The target was a bacterial polyketide cyclase/dehydrase: MASIRKDIEIDAPAAAVWDAVRDVGQIHTRFVPGFVTDTKLEEGARIVTFANGLVVRELILDLDEDRRRLAYAVSGSEMMSHHSASFEVVPEGEGRCRLVWIADFLPHEAAEPVGGMMTEGAAIMQAALGRKGGG

The starting binder was a nanobody (VHH) of 115 residues: QVQLVESGGALVQPGGSLRLSCAASGFTEPPISIRWYRQAPGKEREWVAGMYKSMGTTSYEDSVKGRFTISRDDARNTVYLQMNSLKPEDTAVYYCNVITDREYWGQGTQVTVSS

Predicted starting complex, target first:
């Protein structure tokens, strides 16, 4: 319960999706527009503001270009005493990829609110990063 | 068959008001997110307003904050965008966007703000 995995199927090449994920200061424009309303970079971290006014500090733990993996952790949260998360972009052929989002955290009671936000965030990521159909 | 149909776009004077509607039909899954986008001539489509189930809130792009209001009427399966104090820079095609297990777009409705 305090470990959540989202496998997000994206209709776009892995390189294009990775380009958005690695652009860590542009969450509010490229990744989850509107769901996140602001992102400010600090040394080694990003300050993320959500639509409900929640402000979250995320330490950038690792950015691995070869694996297409970003590791980060929420710090200073009143809701979570421990948090570690990652995005990894896995090619699936035919110009498609899978964005793997894992978050591990405490306390276990945070699982329901974090899970709800991750479910909606994943859907917005899929929409924002994939190629548009008709429209 | 899922459909989103926008209406209510018109030519209005600066300072005027419009209410856009987005009629939804054919959905088998409840919405997670409901959003409005707009696209001005020669520009990319941009996010304008959103309604987010997980946070129980709405958010707005800075230039429309305080002037625009997103809402919905579940009984009528309709999403609204109330636009007040309209400015020439609000001129665009406005699109309704709904996310369930997948993303859906309407065809758009034209709003023109001109004297």
């Amino acid at each position: 319960m305090a470990s959540i995995r989202k496998d997000i199927e994206i209709d776009a090449p892995a390189a294009a999706v990775w380009d958005a994920v690695r652009d860590v200061g542009q969450i509010h424009t490229r990744f989850v527009p509107g769901f996140v309303t602001d992102t400010k970079l600090e040394e080694g971290a990003r300050i993320v503001t959500f639509a409900n006014g929640l402000v979250v500090r995320e330490l950038i733990l690792d950015l691995d270009e070869d694996r297409r993996r970003l590791a980060y952790a929420v710090s200073g949260s009143e809701m979570m005493s421990h948090h570690s998360a990652s995005f990894e972009v896995v090619p699936e052929g035919e110009g498609r990829c899978r964005l793997v989002w894992i978050a591990d955290f405490l306390p276990h009671e945070a699982a329901e609110p974090v899970g709800g936000m991750m479910t909606e965030g994943a859907a917005i990521m899929q929409a924002a990063l994939g190629r548009k159909g008709g429209g | 068959q899922v459909q989103l149909v926008e209406s209510g776009g018109a030519l209005v004077q600066p300072g005027g008001s419009l209410r856009l509607s987005c009629a939804a039909s054919g959905f088998t899954e409840p919405p997670i997110s409901i959003r409005w986008y707009r696209q001005a001539p020669g520009k990319e489509r941009e996010w304008v307003a959103g309604m987010y189930k997980s946070m129980g809130t709405t958010s707005y792009e800075d230039s429309v904050k305080g002037r625009f209001t997103i809402s919905r009427d579940d009984a009528r399966n309709t999403v609204y965008l109330q636009m007040n104090s309209l400015k020439p820079e609000d001129t665009a095609v406005y699109y309704c966007n709904v996310i369930t297990d997948r993303e859906y777009w309407g065809q758009g409705t034209q709003v023109t703000v001109s004297s």

Residues are numbered sequentially along each chain, not by an antibody scheme. The site on the target combined a helical face, running from G116 to A127, with a neighbouring patch of loop and strand formed by G34, F35, F50, A51 and N52.

The binder's CDR2 loop spanned both parts. Its Y52 lay between the target's loops and helix, M55 lay against target F35, F50 and M117, and T57 met target A51 and N52. Binder S33, S54 and the backbone of K53 hydrogen-bonded to target E120, while I99 and E103 of CDR3 rested farther along the helix. All structures and binding effects described here were computed, not measured.

## Variant 1: Y52->F and K53->R

Predicted affinity fell when Y52->F and K53->R were made in CDR2. Phenylalanine lacks tyrosine's hydroxyl, and position 52 lost both its hydrogen bond to the backbone of target G34 and its contact with target A51. Arginine kept the bond to target E120, which came from the binder's backbone. The contacts pointed to position 52, although the pair could not establish that. The starting design remained the current lead.

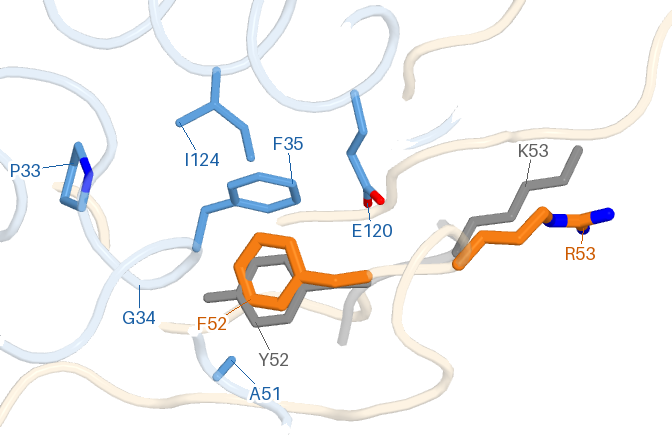
Y52->F and K53->R near target G34, F35, A51 and E120, with old side chains gray, new ones orange and target residues blue. Each close-up shows one of several predicted models, with close polar atoms joined by dashes; the discussion ignores those that don't recur across predictions.

## Variant 2: I32->Y and M55->D

Combining I32->Y in CDR1 with M55->D in CDR2 was predicted to be severely damaging. Binder I32 had touched target E120, and M55 had occupied the largely hydrophobic patch around target F35, F50 and M117. The variant could not be placed reliably, so its contacts were unknown. Burying a charged aspartate there would probably be costly, but the bulky tyrosine may also have contributed.

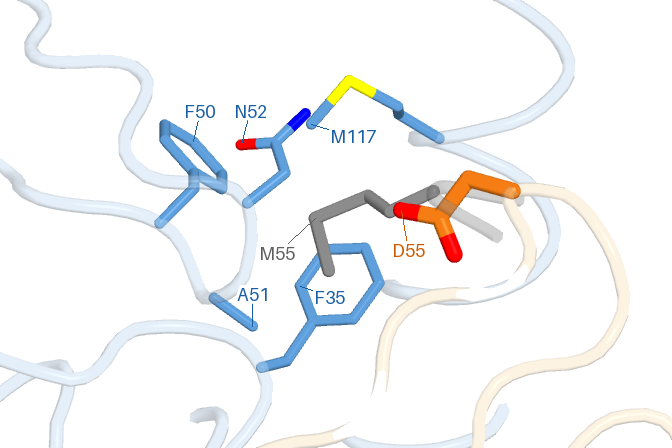
M55->D laid onto the earlier design's pose, beside target F35, F50 and M117.

## Variant 3: I32->L and M55->L

The substitutions I32->L and M55->L were predicted to strengthen binding. L32 still met target E120, and L55 kept methionine's contacts with target F35, F50, A51, N52 and M117. Elsewhere, binder W105 reached target G133, and binder Y52 lost its hydrogen bond to target G34. Leucine, hydrophobic but less flexible than methionine, may have suited the patch, though neither substitution was tested alone. Both were carried forward in the current lead.

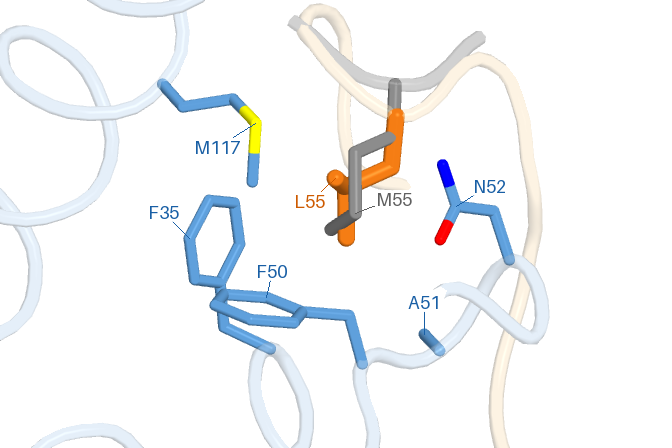
M55->L among target F35, F50, A51, N52 and M117.

## Variant 4: Y52->F

With Y52->F alone, predicted affinity fell sharply. In the current lead, the tyrosine hydrogen-bonded to the backbone of target P33. Phenylalanine kept the contacts with target G34, F35, E120 and I124 but lost that bond, and binder L32 slipped off target E120. Since only the hydroxyl had been removed, this group appeared to matter, perhaps by seating the ring against the target's loop.

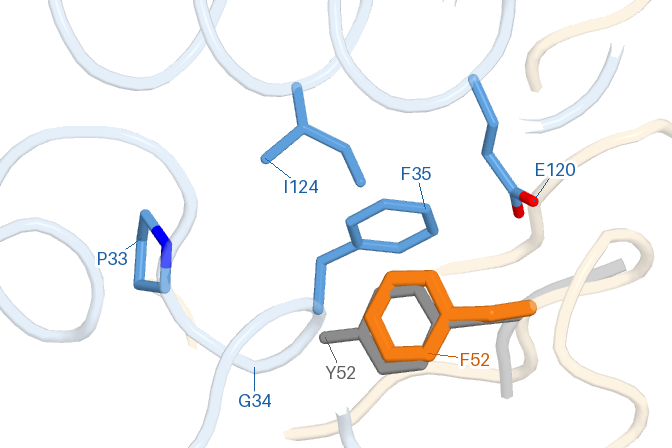
Y52->F beside target P33, G34, F35, E120 and I124.

## Variant 5: E103->Y

In CDR3, E103->Y was predicted to be tolerated, with essentially no change in binding. The side chain traded target A127 for Q126. Small gains elsewhere, such as binder R35 meeting target I124, may have offset losses, such as binder I99 leaving that same residue. The current lead kept E103.

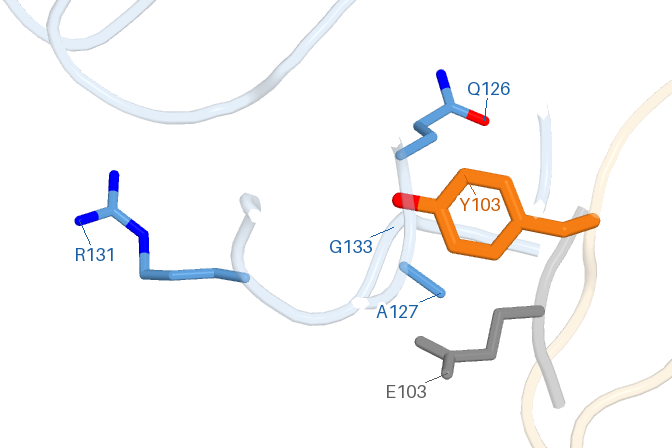
E103->Y near target Q126, A127, R131 and G133.

## Variant 6: S33->N and I99->L

With S33->N in CDR1 and I99->L in CDR3, predicted affinity was lower. Asparagine still hydrogen-bonded to target E120, and leucine, like isoleucine, lay against target A123 and I124. Binder L32 gained target T119, while binder W105 lost target G133. These contacts offered no clear explanation, and neither substitution was kept.

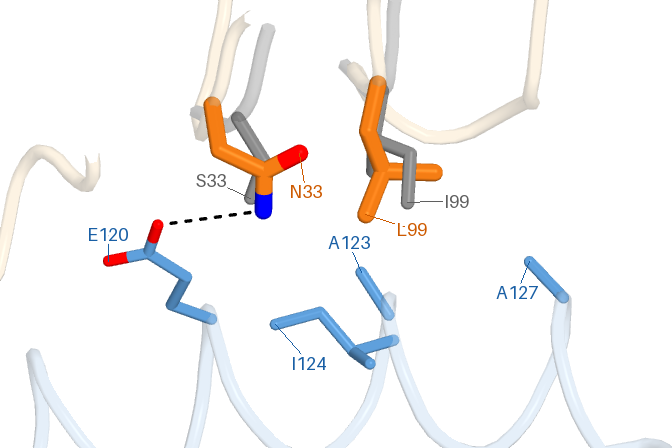
S33->N and I99->L along target E120, A123, I124 and A127.

## Variant 7: T57->A

The CDR2 substitution T57->A was predicted to boost binding greatly. Alanine touched target A51 and N52, just as threonine had, and the only other difference was that binder W105 left target G133. The contacts therefore did not account for the gain. One possibility is that a lone methyl group fitted against this loop more easily than a branched, partly polar side chain. A57 joined L32 and L55 in the current lead.

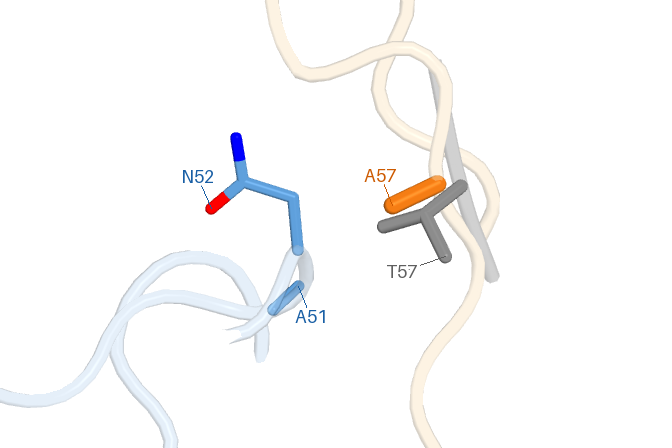
T57->A beside target A51 and N52.

## Variant 8: L55->V and E103->F

Together, L55->V and E103->F were predicted to weaken binding. Valine gained a backbone hydrogen bond to target N52 but no longer reached target F50 or A51, while binder F103 touched target Q126 and A127. Because another aromatic residue had been tolerated at 103, incomplete filling of the patch by the shorter valine seemed the likelier cause. The current lead was unchanged.

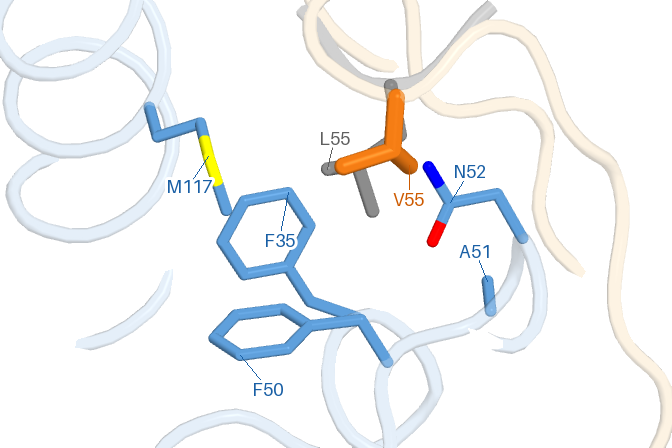
L55->V among target F35, F50, A51, N52 and M117.

## Variant 9: Y52->L

After Y52->L, predicted affinity was much lower. Tyrosine had spanned target G34, F35, A51, E120 and I124, whereas leucine retained only F35 and E120. Binder A57 and S59 also lost touch with target A51. A hydrophobic side chain without the ring's reach apparently could not bridge loops and helix, and the current lead kept Y52.

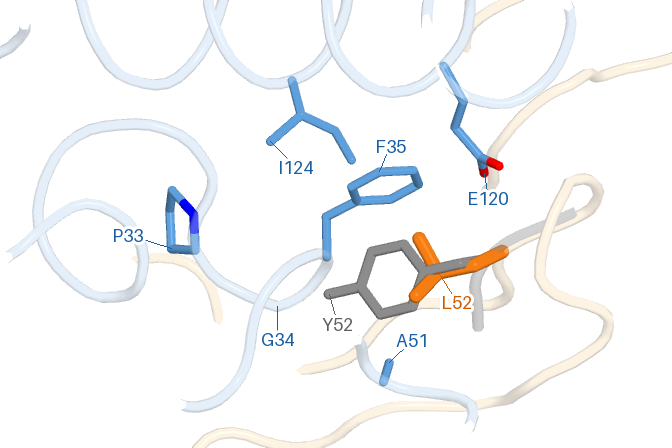
Y52->L near target G34, F35, A51, E120 and I124.

## Variant 10: K53->Y and T100->Y

Pairing K53->Y in CDR2 with T100->Y in CDR3 was predicted to diminish binding markedly. Position 53 kept its backbone bond to target E120. Binder T100 had only grazed target A123, and Y100 found no lasting partner. Meanwhile, binder Y52 and S59 lost target A51, and binder S54 lost target G116. One or both rings may have disturbed the seating of CDR2, and neither was retained.

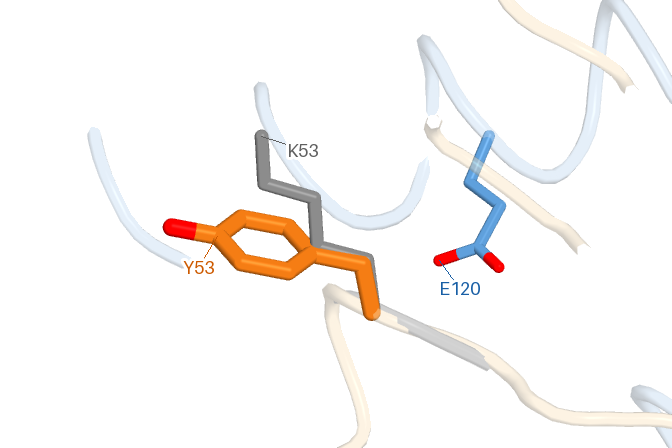
K53->Y beside target E120.

## Variant 11: L32->H and Y52->M

With L32->H and Y52->M, predicted affinity fell steeply. The binder shifted on the target, and histidine merely brushed target E120. Methionine kept target G34, F35 and I124 but lost A51 and E120. This agreed with the earlier replacements of Y52, although histidine may have shared the responsibility. The current lead stood.

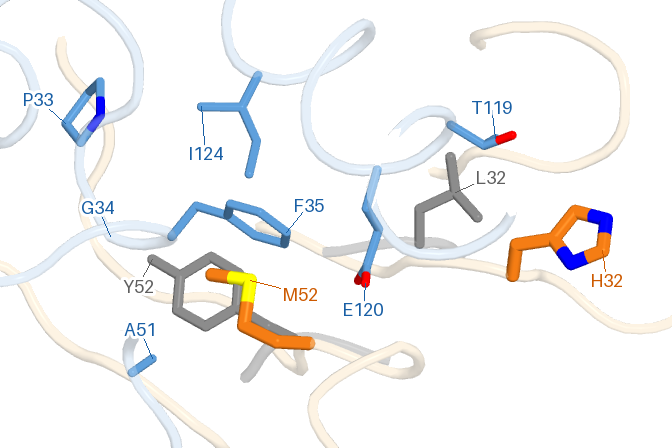
L32->H and Y52->M near target G34, F35, A51, E120 and I124.

## Variant 12: L32->F and S54->G

The pair L32->F and S54->G was predicted to be highly damaging. No dependable binding arrangement emerged. Binder S54 had touched target G116 and M117 and bonded to target E120 through both backbone and side chain. Glycine would remove the hydroxyl and loosen the loop, while phenylalanine at 32 might crowd the same glutamate. Either could explain the result, and both were dropped.

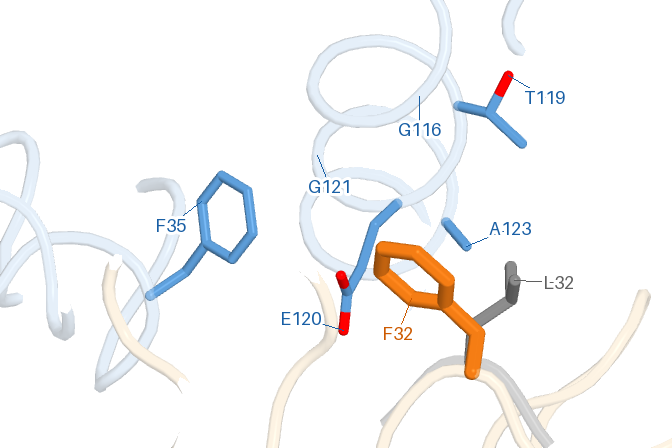
L32->F laid onto the earlier design's pose, near target G116, T119, E120 and A123.

## Variant 13: S33->Y and A57->H

With S33->Y and A57->H, predicted affinity was far lower. Both replaced small side chains at the interface: S33 had bonded to target E120, and A57 had rested on target A51 and N52. The variant's position on the target was uncertain, so crowding at either place was only an inference. The current lead kept both small residues.

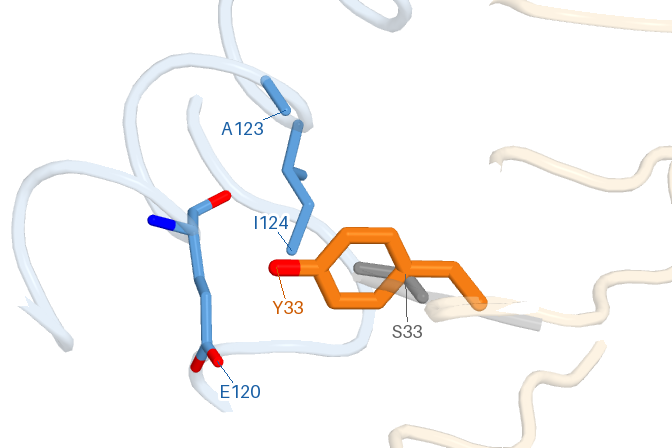
S33->Y near target E120, A123 and I124.

## Variant 14: M51->K and D101->S

M51->K in CDR2 and D101->S in CDR3 were jointly predicted to diminish binding. Lysine, like methionine, only skimmed target E120, and serine lost aspartate's faint contact with target Q126. Binder Y52 regained its hydrogen bond to target G34, while binder S59 lost target A51. These mixed changes left the outcome unexplained, and the pair was not kept.

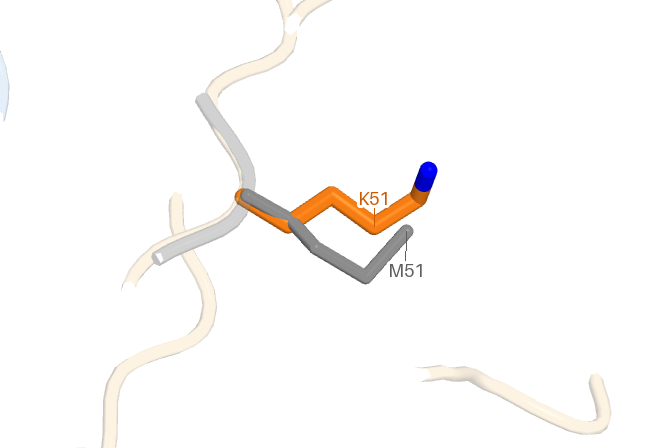
M51->K, with no target residue close enough to be drawn.

## Variant 15: S33->F

On its own, S33->F was predicted to weaken binding drastically. Phenylalanine could not supply serine's hydrogen bond to target E120, and its ring probably lacked room, though no trustworthy model of the complex was available to confirm this. The result suggested that S33->Y could have been enough to explain variant 13. The current lead retained S33.

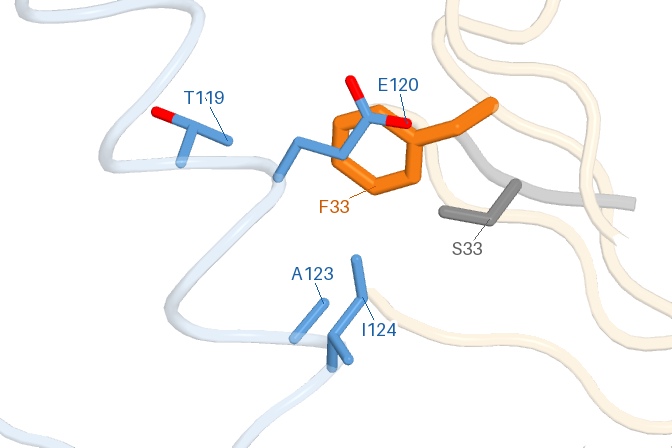
S33->F near target T119, E120, A123 and I124.

## The resulting design

The best design overall was variant 7, which carried I32->L, M55->L and T57->A. Its predicted affinity was much higher than that of the starting nanobody, and its interface was modelled with confidence.

Its sequence was: QVQLVESGGALVQPGGSLRLSCAASGFTEPPLSIRWYRQAPGKEREWVAGMYKSLGATSYEDSVKGRFTISRDDARNTVYLQMNSLKPEDTAVYYCNVITDREYWGQGTQVTVSS

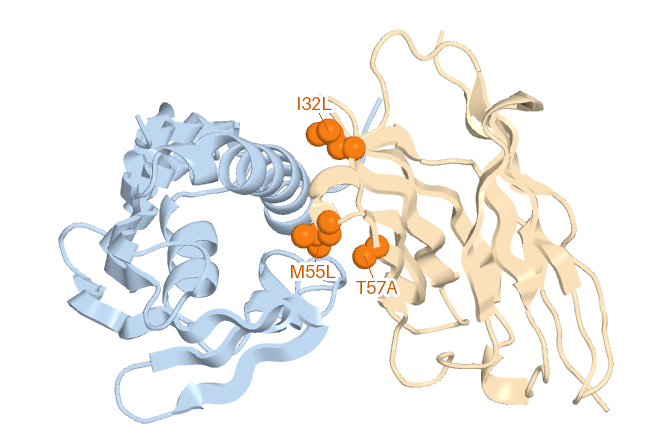
The whole final complex, with the target pale blue, the binder pale orange and the side chains from I32->L, M55->L and T57->A as orange spheres.

The predictions favored an interface carried by the binder's CDR2. Position 52 did best as tyrosine, bridging the target's loops and helix. Position 55 suited a hydrophobic side chain long enough to reach target F50, with leucine favored when paired with leucine at 32. At 57, against target A51 and N52, the small alanine was strongly preferred to threonine. Around target E120, the best design kept the small hydrogen-bonding side chains of binder S33 and S54, supported by backbone bonds from 53 and 54. Binder I99 covered target A123 and I124, while position 103 tolerated tyrosine.

The predictions argued most clearly against replacing binder Y52, even with phenylalanine, and against an aromatic ring at 33. With less certainty, because the substitutions came in pairs, they also disfavored a charged or shorter residue at 55, glycine at 54, and rings at 32, 53, 57 or 100.